# Fitting a minibinder to L-fucose mutarotase

A mostly helical surface that mixes nonpolar side chains with serines, histidines and charged groups poses a chemical problem: a binder must cover the greasy parts without depriving the polar ones of partners. Here that surface belongs to L-fucose mutarotase from an unclassified member of the Acidobacteriota, and the binder is a 66-residue miniprotein.

Target sequence: MTRSVLTMDLKDDPAVIAAYRDHHKRVWPEVLQSLRRAGIRQMEIYLLERRLVMVVETDGIDFRHAFAAHVSSHPRVAEWESLMKSMQAPPPGGSDGGWWTEMQPIFQLEVVDEPITETAPRR

Starting binder: SEELFAGGVDYSKLSDEEFFKEVRKNFPQLEDFFDNPKDRELLKKGFKKSYAELAKERAEERAKKQ

Predicted starting complex, target first:
């Protein structure tokens, strides 16, 4: 399981932001089917003002390969992407024509299970 | 054009040169895929197959209206 975190901005226009939220209330069926078939196991998009954060988990491939399979799977998916791009703007550190910008992890707490011994009491 | 190709490219009809030029233009985030021959072929196969399948589906729908 591979996890990616990406960021993108929306154009700084309340109507654009509202439209983007509205489109995600009922994502086109071809897009949903394509995401599942591309090996995307989980996808969440979070919004703060005009800033988006996407968290994606893929099974056995990285997100770039999953995205390539996704956008090449159906012409409606390419249409969806064009529609999304019409509402998006590059985030800080992103390119003008760029896709979602991958964020670098800077901290991760490792949770390690305590060893279970034959006589250890449970807490 | 049809709503599925509105303002877009029918990738199933492009030569290899035209194909990668249009993908590079429309999906610049896939640029790294052009350096790996297997990745290039996966992109080409996916786009050409899916667009050809839709064109065939539309032709069948048109024939039923006859």
């Amino acid at each position: 399981m591979t996890r990616s975190v990406l960021t993108m901005d929306l154009k700084d226009d309340p109507a654009v932001i509202a439209a983007y939220r509205d489109h995600h209330k009922r994502v086109w069926p071809e897009v949903l089917q394509s995401l599942r078939r591309a090996g995307i196991r989980q996808m969440e998009i979070y919004l703060l003002e005009r800033r988006l954060v996407m968290v994606v988990e893929t099974d056995g491939i990285d997100f770039r390969h999953a995205f390539a399979a996704h956008v090449s799977s159906h012409p409606r998916v390419a249409e969806w992407e064009s529609l999304m791009k019409s509402m998006q703007a590059p985030p800080p550190g992103g390119s003008d024509g760029g896709w979602w910008t991958e964020m670098q992890p800077i901290f991760q707490l490792e949770v390690v299970d305590e060893p279970i011994t034959e006589t250890a009491p449970r807490r | 054009s049809e709503e599925l190709f509105a303002g877009g490219v029918d990738y199933s009809k492009l030569s290899d040169e035209e194909f990668f030029k249009e993908v590079r233009k429309n999906f610049p985030q896939l640029e790294d895929f052009f350096d790996n021959p297997k990745d290039r072929e996966l992109l080409k196969k996916g786009f050409k197959k899916s667009y050809a399948e839709l064109a065939k589906e539309r032709a069948e729908e048109r024939a039923k209206k006859q």

All structures and outcomes are computed rather than measured, with each effect judged by comparing how modelled interfaces rate. Every variant is made from, and compared with, the best design so far, called the incumbent. Mutations always refer to the binder.

## K45E

Binder K45, in helix 3, has no lasting contact with the target. What does reversing its charge do?

Prediction: The variant ranks about level with the starting design, which remains the incumbent. The glutamate finds no steady partner either, so the position probably lies too far from the target for its charge to matter.

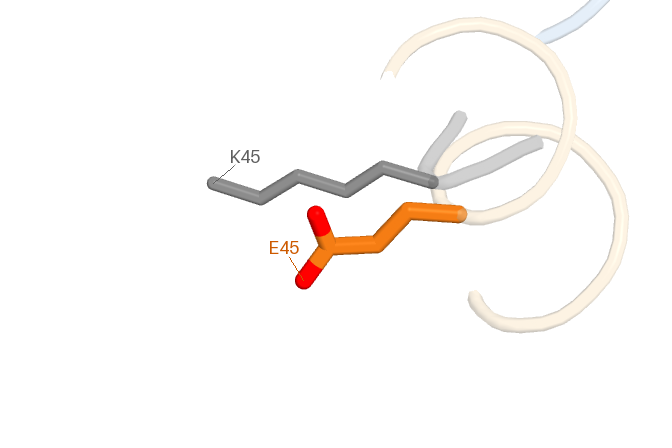
Close-up of K45E, with the old side chain gray and the new one orange; target residues, blue in these views, are too distant to appear. The close-ups each come from a single predicted structure, whose polar contacts are dashed; the text counts only contacts that most of the models share.

## D39Y/F47Y/Y51G

In binder helix 3, D39 hydrogen-bonds to target H65, F47 rests against target V71 and S72, and Y51 covers target P75. What happens when the first two become tyrosine and the third glycine?

Prediction: This combination underperforms in silico and is dropped. It cannot be placed reliably on the target, so its contacts are unknown and no single mutation can be blamed.

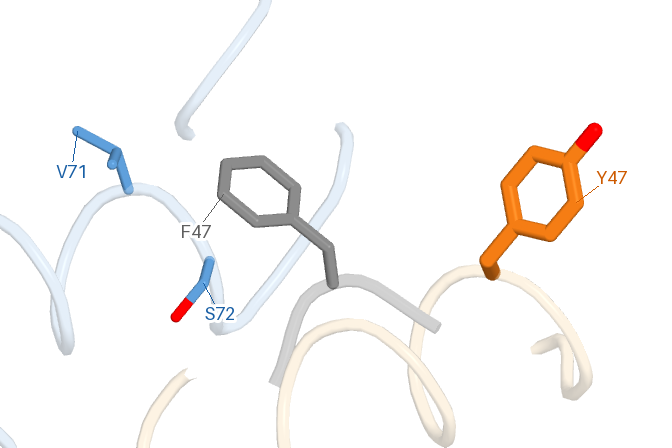
F47Y beside target V71 and S72, with the variant overlaid on the earlier pose.

## F33G

Binder F33, in helix 2, lies against target R64, H65 and A68. How does the design respond to losing this side chain?

Prediction: Its rank is essentially unchanged, and F33 stays. Glycine makes no steady contact and binder L30 loses target A68, but binder L42 picks up target A68 and A69. That new packing may compensate for the missing ring.

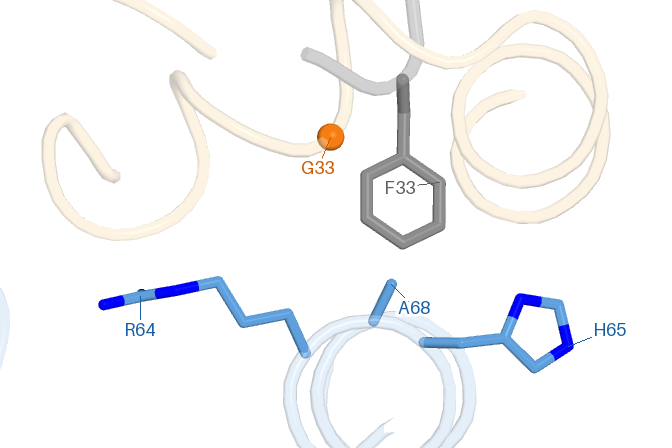
F33G with target R64, H65 and A68.

## F27R/L30F/F33L

The binder's loop residue F27 touches target V71 and A78. In its helix 2, L30 meets target F67 and A68, while F33 meets target R64, H65 and A68. What follows from changing all three?

Prediction: The variant ranks far worse and is discarded, with no dependable binding geometry. Placing a charged arginine against nonpolar residues could be costly, as could redistributing bulk along helix 2, but these effects cannot be separated.

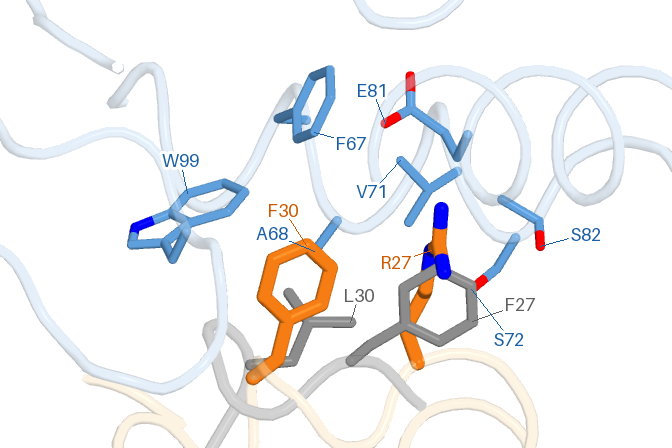
F27R/L30F near target residues including F67, A68, V71 and W99.

## L54Y

Binder L54, in helix 3, contacts target P75. How does tyrosine compare with leucine here?

Prediction: L54Y outperforms the starting design in silico and becomes the incumbent. The tyrosine keeps target P75 and also reaches its neighbors H74 and R76. Aromatic rings often sit well against proline, and the broader side chain probably covers more of this target loop.

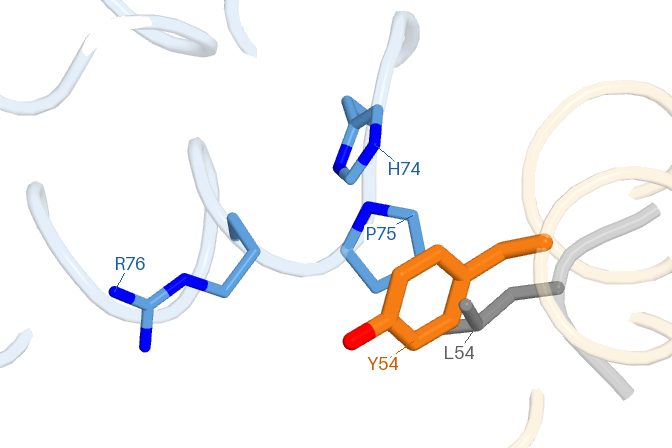
L54Y with target H74, P75 and R76.

## F47Y

Binder F47 sits against target V71 and S72. What is the effect of adding just a hydroxyl to its ring?

Prediction: The result is a much poorer predicted binder, so F47 is retained. The binder adopts a different pose, in which Y47 touches target E30 and H74 and hydrogen-bonds to the backbone of that glutamate. The original site may lack either room or a polar partner for the hydroxyl.

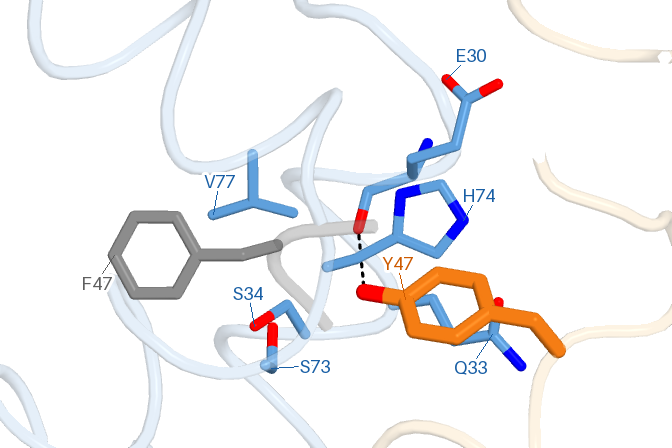
F47Y near target residues including E30 and H74, with the old binder overlaid on the variant's pose.

## D39Y

Binder D39 forms a hydrogen bond with target H65. How does tyrosine fare here without accompanying mutations?

Prediction: It ranks far lower than the incumbent and is not kept. No trustworthy pose emerges. The large ring may fit poorly beside target H65, giving up the hydrogen bond without supplying useful packing.

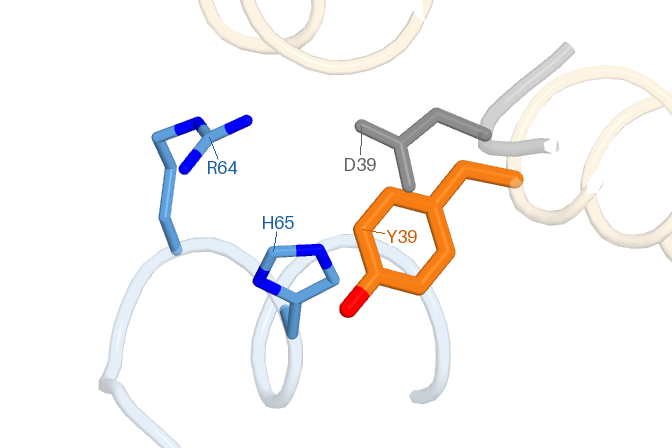
D39Y beside target R64 and H65, with the variant overlaid on the earlier pose.

## K38E

Binder K38, in helix 3, has no steady partner on the target. Does a negative charge here change anything?

Prediction: The ranking hardly moves, and the incumbent stands. Binder P28 gains a contact with target G97, but the new glutamate stays unengaged, which probably explains the lack of effect.

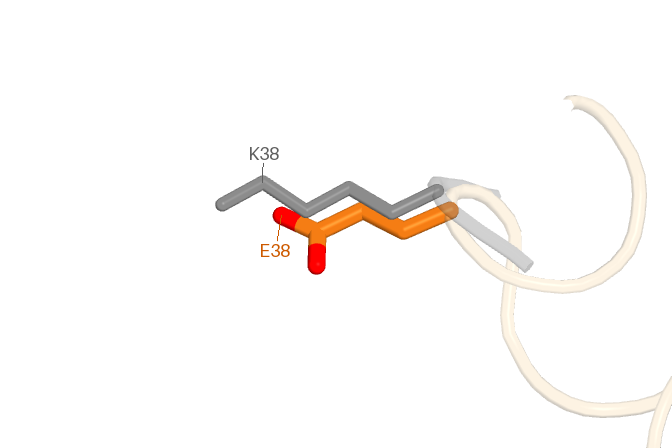
K38E, with no target residue near enough to draw.

## E31K

Binder E31, in helix 2, also lacks a lasting target contact. What does the opposite charge swap do?

Prediction: The variant ranks alongside the incumbent and is not carried forward. The lysine only grazes target D96, apparently too lightly for the opposite charges to help much. Elsewhere, a backbone hydrogen bond between binder N26 and target K85 disappears.

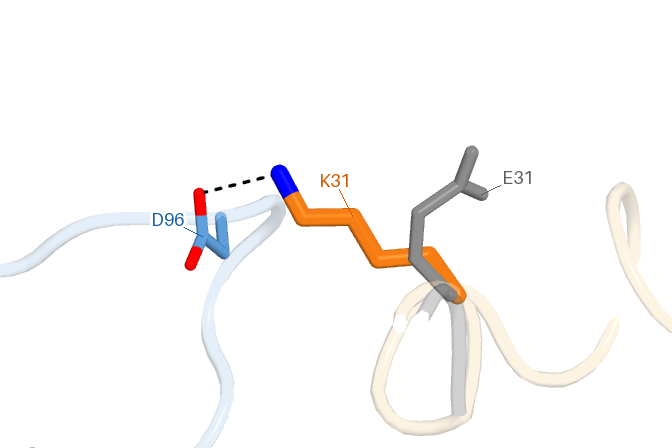
E31K with target D96.

## F33Y/K38E/D39L

Binder F33 contacts target R64, H65 and A68, binder K38 is unengaged, and binder D39 hydrogen-bonds to target H65. What comes of substituting tyrosine, glutamate and leucine, respectively?

Prediction: The set underperforms heavily in silico and is rejected. The binder sits differently, with Y33 against target A15 and neither E38 nor L39 making steady contact. The added hydroxyl might disfavor the original pose, though this variant alone cannot single it out.

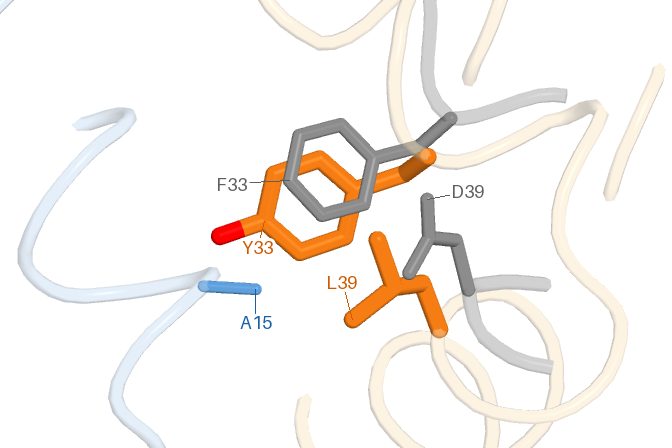
F33Y/D39L with target A15, the old binder overlaid on the variant's pose.

## K38E/D39L/K65A

Binder K38 and K65, both in helix 3, make no steady target contact, while D39 has its hydrogen bond to target H65. What if K38E/D39L is paired with alanine at binder position 65?

Prediction: This variant ranks far higher and becomes the incumbent, adding all three mutations to L54Y. Binder E38 now hydrogen-bonds to target H65, binder L39 nestles against target R64 and H65, and binder A65 stays unengaged. Binder F33 gains target F67 and W99, which binder Q29 leaves for target K85. The backbone hydrogen bond between binder N26 and target K85 is lost.

A plausible reading is a division of labor: glutamate takes over the polar role while leucine covers the histidine ring and the hydrocarbon part of the arginine. K38E made no difference alone, so any benefit from it seems to depend on its companions. A contribution from K65A cannot be excluded.

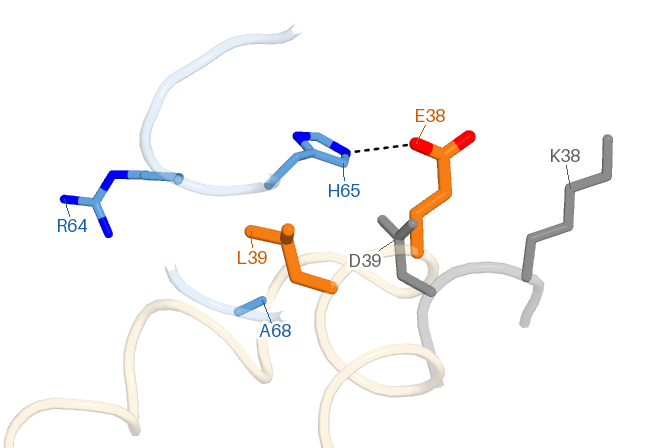
K38E/D39L with target R64, H65 and A68.

## F33Y

Binder F33 now lies among target R64, F67, A68 and W99. How does tyrosine behave as the only mutation?

Prediction: The design becomes a far poorer predicted binder, and F33 stays. The pose shifts, again bringing Y33 to target A15. Since glycine was tolerated in the starting design, the likely problem is accommodating a hydroxyl in largely nonpolar surroundings. This may also explain the result for F33Y/K38E/D39L.

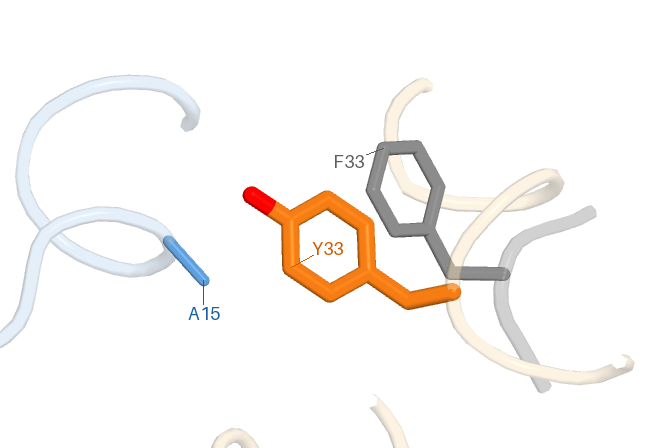
F33Y with target A15, the old binder overlaid on the variant's pose.

## F5L/L30V/F47L

Binder F5, in a loop, touches target P75, binder L30 touches target F67, and binder F47 touches target V71 and S72. What happens when each becomes smaller but stays nonpolar?

Prediction: The variant ranks much worse and is set aside, its position on the target uncertain. Hydrophobic character alone appears insufficient, with size or shape probably mattering at one or more of these positions.

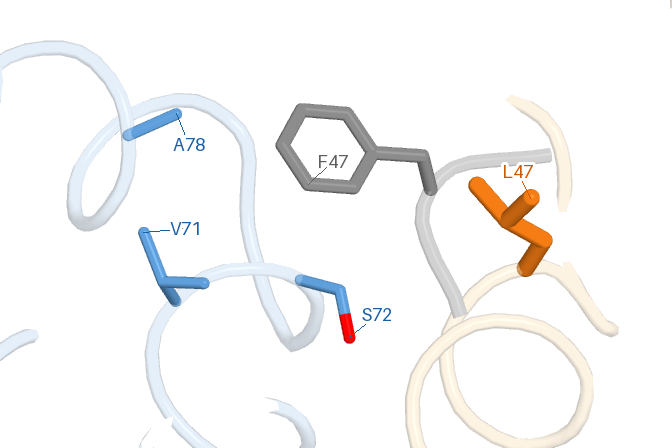
F47L near target V71, S72 and A78, with the variant overlaid on the earlier pose.

## A6Q/Q29L/F47N

Binder A6 brushes target E79, binder Q29 leans on target K85, and binder F47 covers target V71 and S72. How does redistributing polar and nonpolar groups among them play out?

Prediction: It underperforms by a wide margin in silico, leaving the incumbent in place. No reliable arrangement is found. Losing the ring over target V71 is a reasonable suspect, but the other mutations may share responsibility.

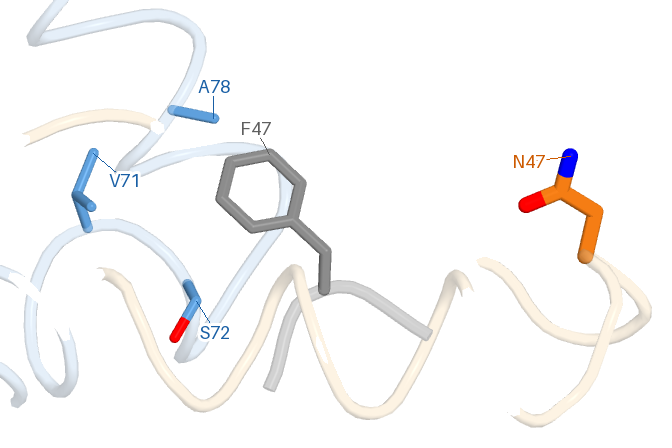
F47N near target V71, S72 and A78, with the variant overlaid on the earlier pose.

## F33E

Binder F33 touches the target's positively charged R64 as well as its F67, A68 and W99. What does glutamate do in this mixed setting?

Prediction: F33E ranks far lower and is not adopted. In a different pose, the glutamate forms a salt bridge with target R64, hydrogen-bonds to target H65 and touches target A68, but also approaches the negative target D62. Repulsion and the cost of stripping water from a charge may outweigh the new polar bonds.

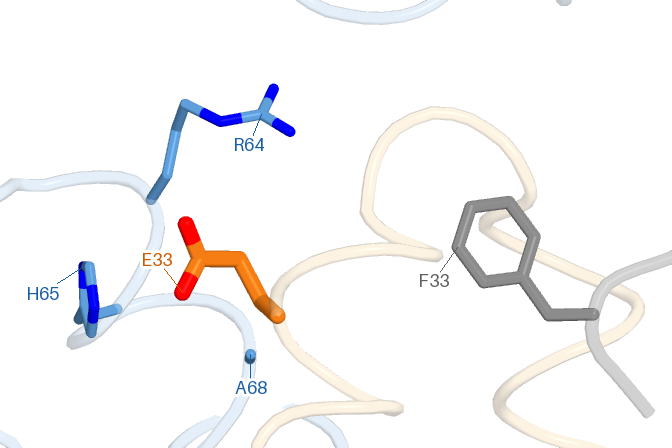
F33E with target R64, H65 and A68, the old binder overlaid on the variant's pose.

## N26H/F33Y/L39K

Binder N26, in helix 1, skims target S82. Binder F33 meets target R64, F67, A68 and W99, and binder L39 meets target R64 and H65. What results from histidine, tyrosine and lysine at these positions?

Prediction: The variant is a much poorer predicted binder and is dropped. In its altered pose, binder H26 touches target L83 and makes a backbone hydrogen bond with target H23, binder Y33 meets target A15, and binder K39 has no steady partner. F33Y could suffice to explain the loss, so the other mutations cannot be judged.

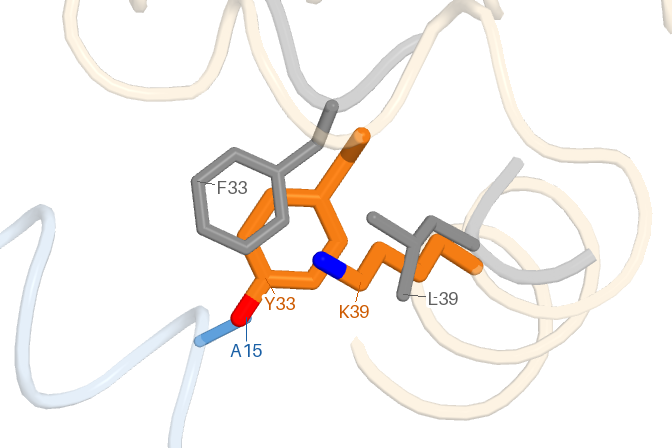
F33Y/L39K with target A15, the old binder overlaid on the variant's pose.

## Y51A

Binder Y51 shares target P75 with binder F5 and Y54. What happens when it is trimmed to alanine?

Prediction: The design ranks far worse, so Y51 is kept. Alanine makes no lasting target contact, suggesting that the neighboring rings cannot make up for the coverage lost at the proline.

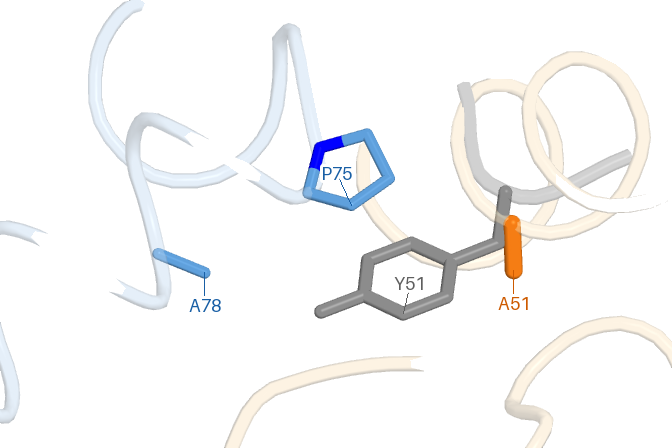
Y51A with target P75 and A78.

## L39N

Binder L39 lies against target R64 and H65. How does asparagine, similar in size but polar, compare?

Prediction: L39N strongly underperforms in silico, and leucine stays. Asparagine holds no steady contact, and binder F33 loses target F67 and W99. Binder Q29 moves from target K85 back to F67, binder F27 gains target V71, and binder N26 recovers its backbone hydrogen bond with target K85. This partial return to earlier contacts suggests that leucine both supplies packing and helps seat helix 2.

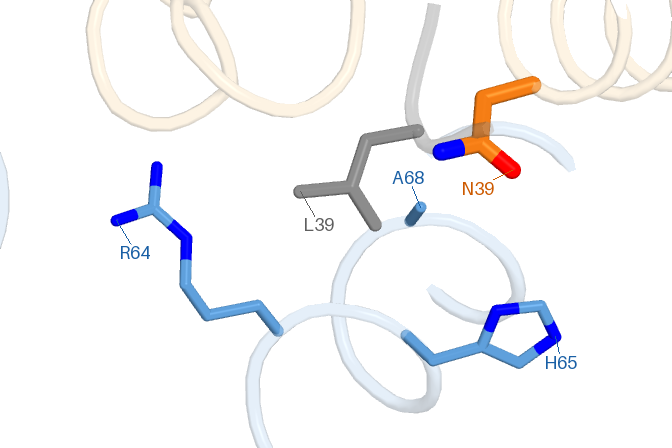
L39N with target R64, H65 and A68.

## L30P

Binder L30 contacts target F67 from helix 2. What does proline do there?

Prediction: The variant ranks much lower and is rejected, with no convincing placement on the target. Proline lacks the backbone hydrogen used in helical hydrogen bonding, so it may distort the helix as well as remove leucine's packing.

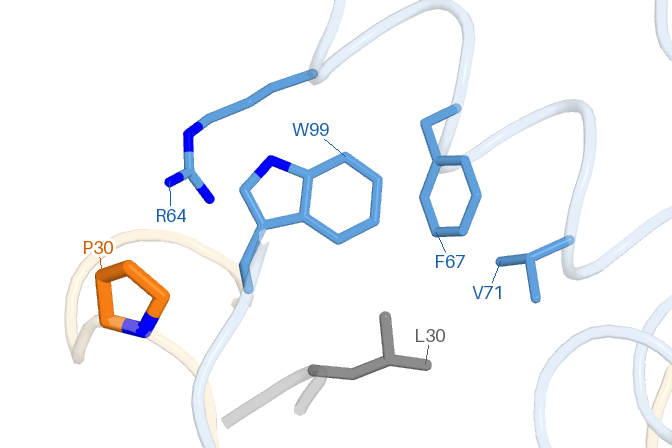
L30P near target R64, F67, V71 and W99, with the variant overlaid on the earlier pose.

## K38E/D39L/L54Y/K65A in the complex

The best design overall carries K38E/D39L/L54Y/K65A. It ranks far better than the start, and its interface is predicted with confidence.

Final binder: SEELFAGGVDYSKLSDEEFFKEVRKNFPQLEDFFDNPELRELLKKGFKKSYAEYAKERAEERAKAQ

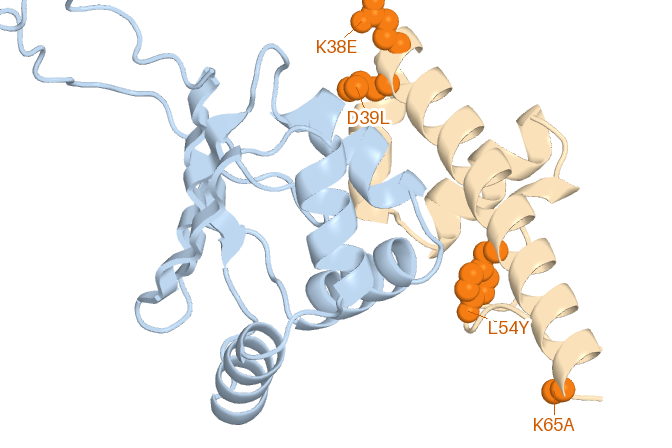
The whole final complex, with the target pale blue, the binder pale orange and the side chains that differ from the start as orange spheres.

## What this target wants from a binder

The predictions favor aromatic coverage of target P75 by binder F5, Y51 and Y54, with single mutations supporting both tyrosines. They also favor phenylalanine at binder position 47, over target V71 and S72. Nearby, binder S50 hydrogen-bonds to the backbone of target S72, and binder L42 and L43 cover target A68, although none of these three was mutated.

Around target R64 and H65, the favored arrangement is leucine at binder position 39 with a hydrogen-bonding glutamate at 38. Nonpolar binder residues complete the modelled interface: F27 on target A78, L30 on target F67, and F33 reaching target F67 and W99. Glycine at binder position 33 is tolerated in the starting design but untested in the final one.

The predictions argue against tyrosine at binder positions 33, 39 and 47, glutamate at 33, asparagine at 39, alanine at 51 and proline at 30. Lone charge reversals at unengaged positions make little difference. Overall, they favor closely fitted nonpolar and aromatic side chains, with polar groups placed where they have room and a partner.